Fitting a minibinder around a target tryptophan

A tryptophan sits on a helix at the centre of this site, with other aromatic side chains and two stretches of loop nearby. It belongs to the target, a methylated-DNA-[protein]-cysteine S-methyltransferase DNA binding domain-containing protein from the Parcubacteria group.

Target sequence: MEKERSGFFRRVYSVAKGIPEGKVMTYGQIASVLGTRDARKVGWALHGNTDLKIPCHRVVNKNGGVALNYAFSGGWREQKRRLLKEGVRFINETHVDLEKHLWHRN

Starting minibinder, 86 residues: NEELEEIFRQMEEVLAELGEMVDNYNPEEPDEDVDRRAMRRFNRIMRLYHRYIRIAEELGDEEGIRRVQRLHRRFFERMEQFIELM

Predicted structure:
């Protein structure tokens, strides 16, 4: 019987696990999928994640920006490195090309 | 290892402070200062966690890793409690 992370955080991770390689979602998109307007709570969940199997690096802000306090070693540069390895393109040093890579979960 | 024990002790202190903030939070009277203080403690404990993991992995301290992961689980419980109050 599941009892541990059955709340909001687990639901955030479930959505993130569905983001395909080479695509990204925004914090606001995840919040919308979960029925909340509070994208800050999504950020809290992703920032606190320690499980490398959850692709938190595929979540960016509304303008495509990487997370300046990205939780895993290397910070936002590590997030960018992982995205580049997956073929994600950037329009400047810190922002993903959302027109090419934004994923719409349907 | 003395550095790992000091990091763990600091993490326990931060977790205790967060627990106090959660236990004393009144959802009928929301307080943005409490929210900001909780966020700062959350950020600090995550930085300490990652530093601990990095050192423990370099040392091959598998028991230390399991130990800090248990503390992190307690931290997640407190975060979820806090989020539900907001």
């Amino acid at each position: 019987m599941e009892k541990e992370r059955s709340g909001f955080f687990r639901r955030v991770y479930s959505v993130a696990k569905g983001i395909p390689e080479g695509k990204v979602m925004t914090y606001g998109q995840i919040a919308s999928v979960l029925g909340t307007r509070d994208a800050r709570k999504v950020g809290w969940a992703l920032h606190g994640n320690t499980d490398l199997k959850i692709p938190c690096h595929r979540v960016v802000n509304k303008n495509g920006g990487v997370a300046l306090n990205y939780a895993f070693s290397g910070g936002w540069r590590e997030q960018k490195r992982r995205l580049l390895k997956e073929g994600v393109r950037f329009i400047n040093e810190t922002h993903v090309d959302l027109e090419k890579h934004l994923w719409h979960r349907n | 290892n003395e550095e790992l024990e000091e990091i763990f002790r600091q993490m326990e202190e931060v977790l205790a402070e967060l627990g106090e903030m959660v236990d004393n939070y009144n959802p009928e009277e929301p307080d943005e200062d409490v929210d900001r203080r909780a966020m700062r403690r959350f950020n600090r404990i995550m930085r300490l966690y990652h530093r601990y993991i990095r050192i423990a992995e370099e040392l091959g301290d598998e028991e230390g890793i399991r130990r800090v992961q248990r503390l992190h689980r307690r931290f997640f419980e407190r975060m979820e409690q806090f989020i539900e109050l907001m």

All structures and binding changes here come from computer prediction, and none was measured experimentally. Each round makes one swap in the reference, the best binder so far, beginning with the starting design.

Problem 1. E80, on binder helix 3, rests against target F9. What does E80→L do?

Solution. Computed binding goes down, and the variant cannot be placed reliably. Leucine's branched, nonpolar side chain may fit this spot poorly.

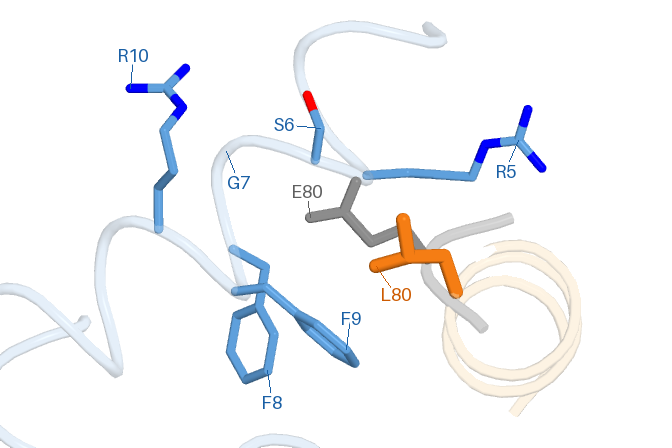
E80→L near target F8, F9 and R10, with the old side chain gray, the new one orange and target residues blue. In every panel, a dashed line is a polar contact in that particular model; the description keeps to bonds found in a majority of the models.

Problem 2. Binder F82, on helix 3, lies against the tryptophan, target W44. How does F82→G fare?

Solution. The modelled interaction gets weaker, with no dependable bound arrangement. Glycine offers no side chain to cover the tryptophan and may also loosen the helix.

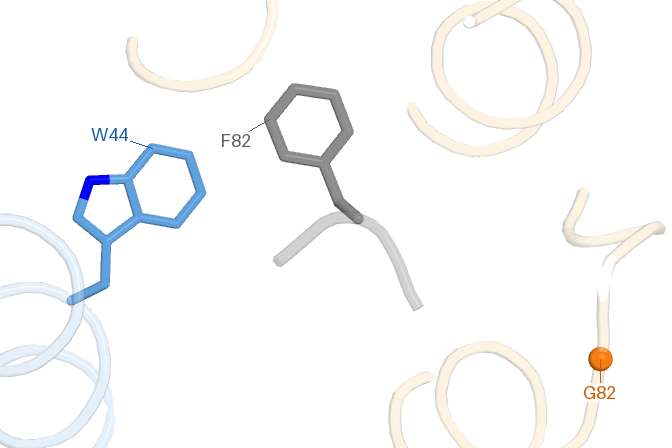
F82→G beside target W44, with the variant laid onto the earlier pose.

Problem 3. M86, at the binder's tail, grazes target R40 and K41. What follows from M86→Y?

Solution. Computed binding holds about level. Tyrosine only brushes target K41, probably too lightly to matter.

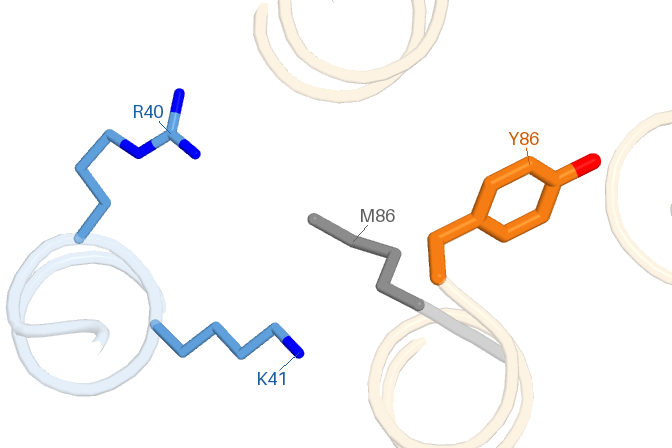
M86→Y with target R40 and K41.

Problem 4. H50, on binder helix 2, touches target A71 and F72 and hydrogen-bonds to the A71 backbone. What happens with H50→L?

Solution. Computed binding drops, and the binder's placement becomes uncertain. Leucine's side chain cannot hydrogen-bond, which suggests that this target loop prefers a polar neighbour.

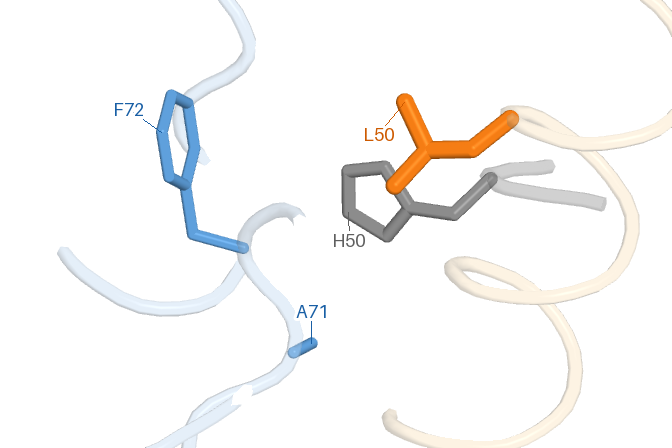
H50→L with target A71 and F72.

Problem 5. Binder I83, on helix 3, meets target F8, F9, K41 and W44. What is the effect of I83→R?

Solution. The modelled interaction weakens, and no trustworthy pose emerges. A long, positive side chain probably sits badly among aromatic rings and next to a lysine.

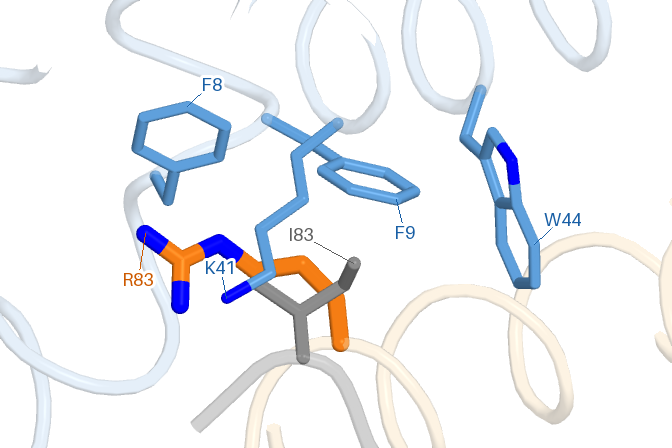
I83→R among target F8, F9, K41 and W44.

Problem 6. Starting from the same isoleucine and its contacts, what does I83→K do?

Solution. Computed binding goes down again, without a settled pose. Lysine shares arginine's charge and much of its length, so the same explanation plausibly applies.

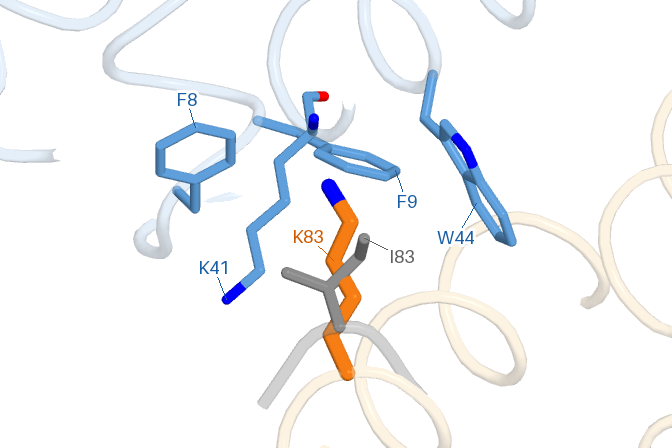
I83→K laid onto the earlier pose, among target F8, F9, K41 and W44.

Problem 7. Binder E80 leans on target F9. How does E80→M compare?

Solution. The modelled interaction is about as strong as before. Methionine keeps that contact, and binder E84 now reaches target R5. An unbranched, flexible chain may fit where leucine does not.

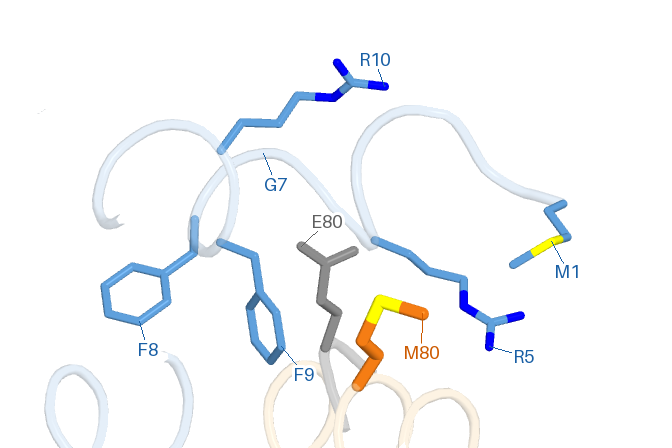
E80→M near target R5, F8 and F9.

Problem 8. E5, on binder helix 1, has no lasting contact with the target. What comes of E5→A?

Solution. Computed binding is essentially unchanged. Alanine also stays clear of the target, as expected away from the interface.

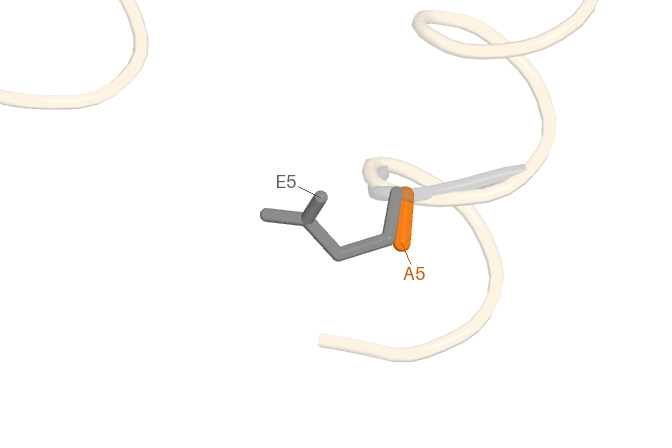
E5→A, with the old binder laid onto the new pose and no target residue close enough to draw.

Problem 9. Binder F42, on helix 2, presses against target W44. What does F42→L do?

Solution. Computed binding goes up sharply, and this variant becomes the reference. Leucine touches both W44 and H47 of the target, while binder D35 gains contact with target R40. The smaller side chain may let helix 2 settle more comfortably against the tryptophan.

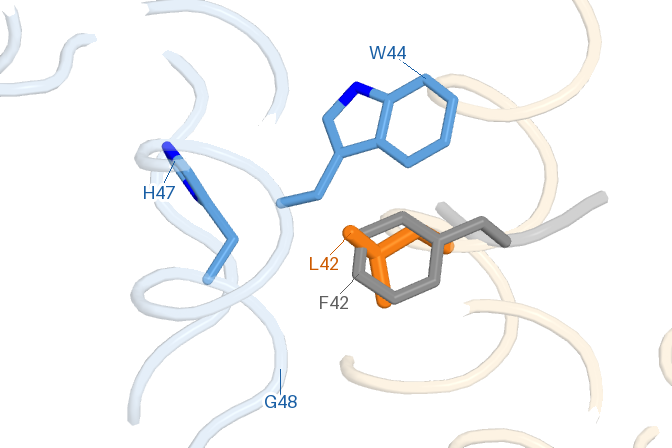
F42→L with target W44, H47 and G48.

Problem 10. Binder I83 now contacts target F9, K41 and W44. How does I83→A fare?

Solution. The modelled interaction gets stronger, and the swap is carried forward. Alanine keeps the same partners, although binder D35 loses target R40. Together with the arginine and lysine results, this suggests a tight space suited to a small, uncharged residue.

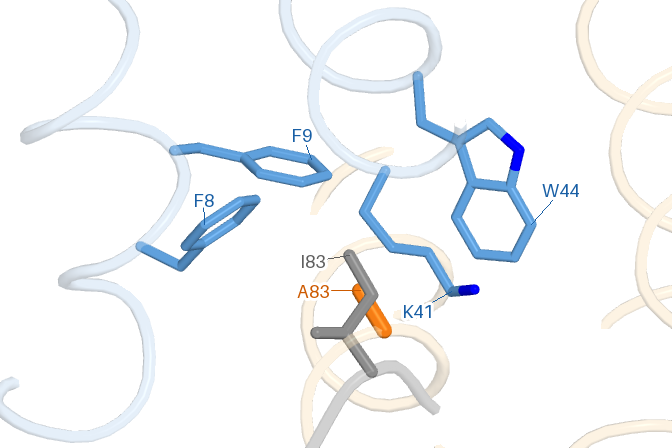
I83→A among target F8, F9, K41 and W44.

Problem 11. Binder R47, on helix 2, lies against target A71. What happens with R47→L?

Solution. Computed binding hardly moves, so the reference stays. Leucine only skims the alanine, suggesting that this contact contributes little.

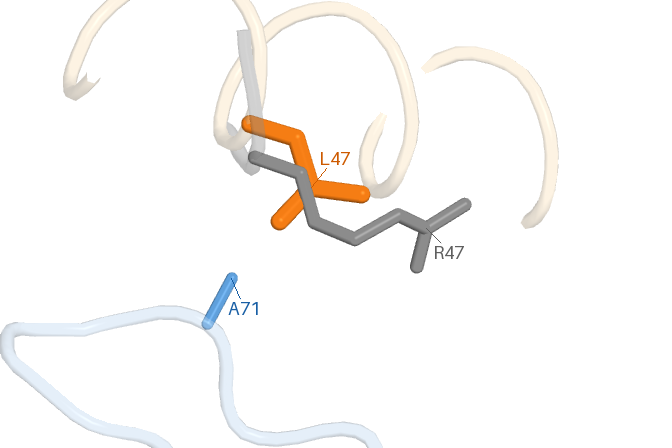
R47→L beside target A71.

Problem 12. Binder F76, on helix 3, touches target F9, Y13, A45 and G48. What follows from F76→M?

Solution. Computed binding rises, giving a new reference. Methionine retains only target F9 and G48, and binder D35 regains target R40. The shorter contact list does not explain the gain, though a flexible chain may seat more easily than a rigid ring.

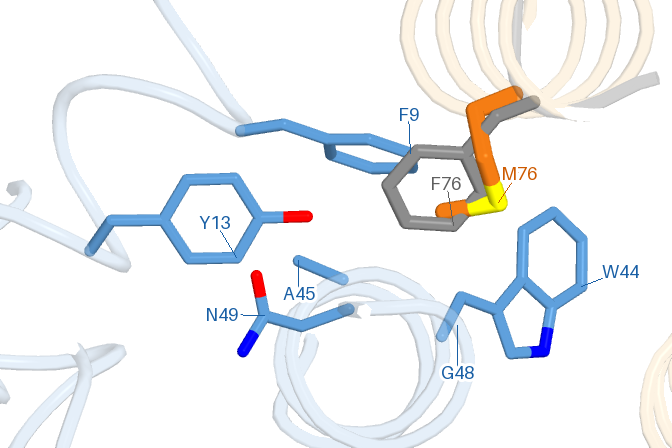
F76→M with target F9, Y13, A45 and G48.

Problem 13. Binder M46, on helix 2, covers target G48. What is the effect of M46→S?

Solution. The modelled interaction gets weaker, and methionine stays. Serine makes only glancing contact with target H47 and A71. Binder L42 picks up target H47 and G48, binder N43 hydrogen-bonds to target H47, and binder H50 loses target S73. The added contacts apparently cannot replace a long nonpolar chain over the glycine.

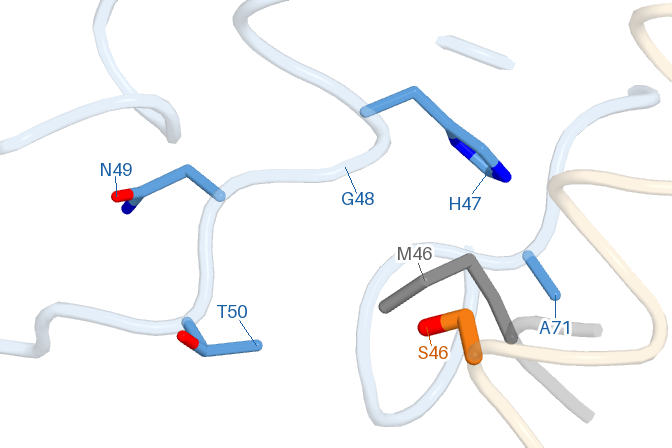
M46→S with target H47, G48 and A71.

Problem 14. Binder F82 still adjoins target W44. What does F82→L do?

Solution. Computed binding stays about the same, and the swap is not kept. Leucine maintains the tryptophan contact, and binder H50 gains target F72. Given the glycine result, nonpolar bulk seems to matter more here than an aromatic ring.

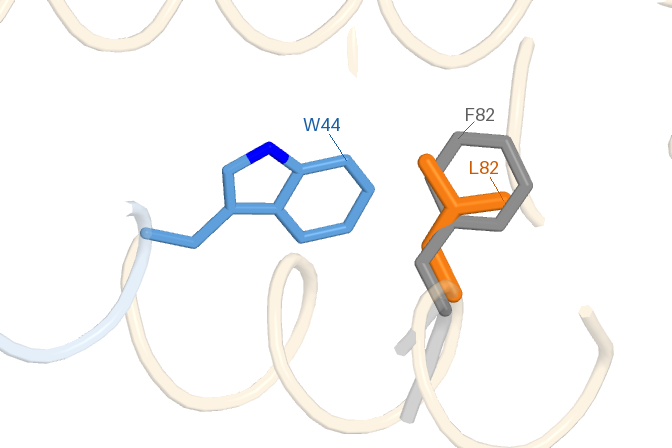
F82→L beside target W44.

Problem 15. Binder R47 touches target A71. How does R47→K compare?

Solution. There is no clear change in the modelled interaction. Lysine finds no steady partner, binder H50 trades target S73 for A71 and F72, and binder M39 loses target Y70. Contacts along this loop appear able to shift at little cost.

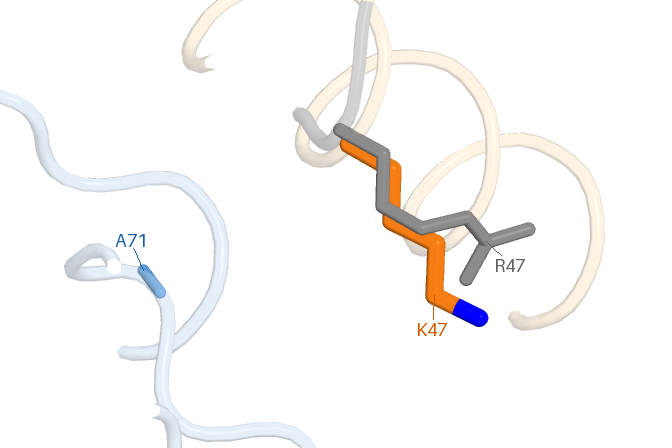
R47→K beside target A71.

Problem 16. Binder M39, on helix 2, rests on target Y70 in the reference. What comes of M39→F?

Solution. Computed binding remains level. Phenylalanine keeps the tyrosine contact, while binder D35, R47 and F82 lose target R40, A71 and W44, respectively. The contacts do not explain why those losses cost so little.

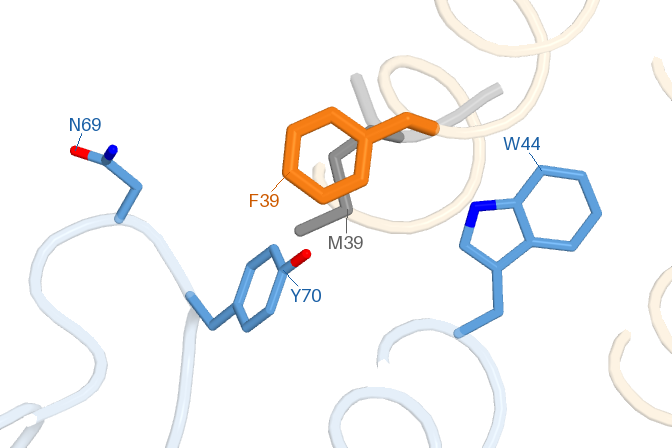
M39→F with target W44, N69 and Y70.

Problem 17. With binder R47 against target A71, what does R47→V do?

Solution. The modelled interaction is much the same. Valine just grazes the alanine, and binder L42 gains target H47. Binder position 47 seems indifferent among the side chains tried.

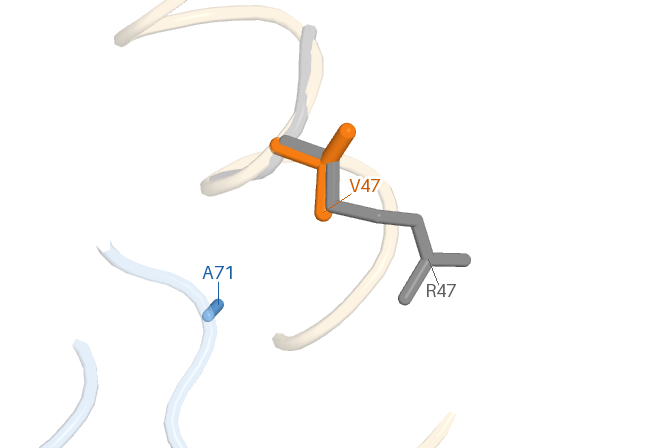
R47→V beside target A71.

Problem 18. Binder H50 contacts target S73 in the reference. How does H50→Q fare?

Solution. Computed binding shows little change, and histidine stays. Glutamine lies against target F72, while binder M39 loses target Y70. Glutamine may preserve the polarity that leucine lacks, although the two swaps are made in different references.

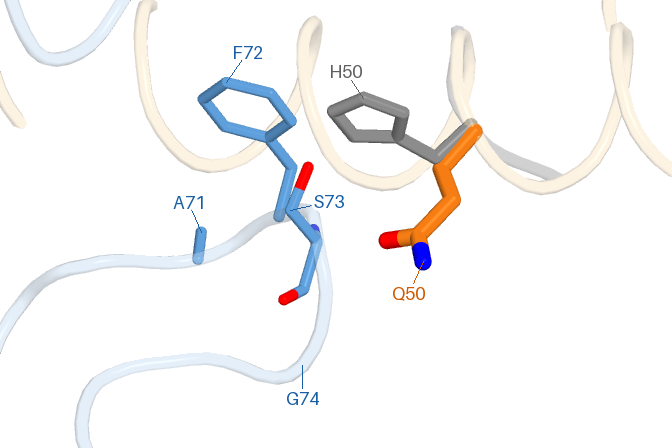
H50→Q with target A71, F72 and S73.

The best design overall is the reference from round 12, carrying F42→L/F76→M/I83→A. Its computed binding is far stronger than that of the start, and its interface is predicted with confidence.

Final sequence: NEELEEIFRQMEEVLAELGEMVDNYNPEEPDEDVDRRAMRRLNRIMRLYHRYIRIAEELGDEEGIRRVQRLHRRFMERMEQFAELM

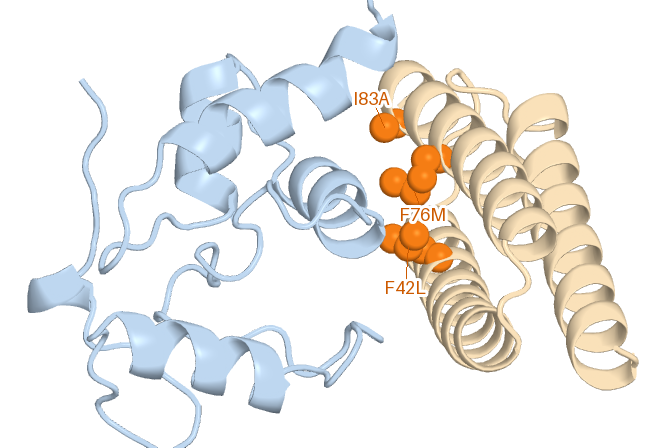
The whole final complex, with the target pale blue, the binder pale orange and the side chains that differ from the start as orange spheres.

The predictions favor a binder that covers target W44, F9 and G48 with nonpolar side chains of suitable size on helices 2 and 3. On the binder, they prefer leucine at 42 and methionine at 76 to phenylalanine, a small alanine at 83, a long methionine at 46, and either phenylalanine or leucine at 82. Binder A38 and M79 also line this patch, though neither is varied.

Polar contacts border the patch in the final model. Binder D35 forms a salt bridge with target R40, and the target backbone takes hydrogen-bonding partners at N69 and A71 (binder N43), at G48 (binder H72) and at F8 and F9 (binder E80). Of these binder positions only 80 is tested, and methionine serves about as well there. Binder position 50 appears to suit polar histidine or glutamine, while 5, 39, 47 and 86 tolerate the swaps tried.

For computed binding, the binder choices to avoid are a long positive side chain at 83, glycine at 82, serine at 46, and leucine at 50 or 80.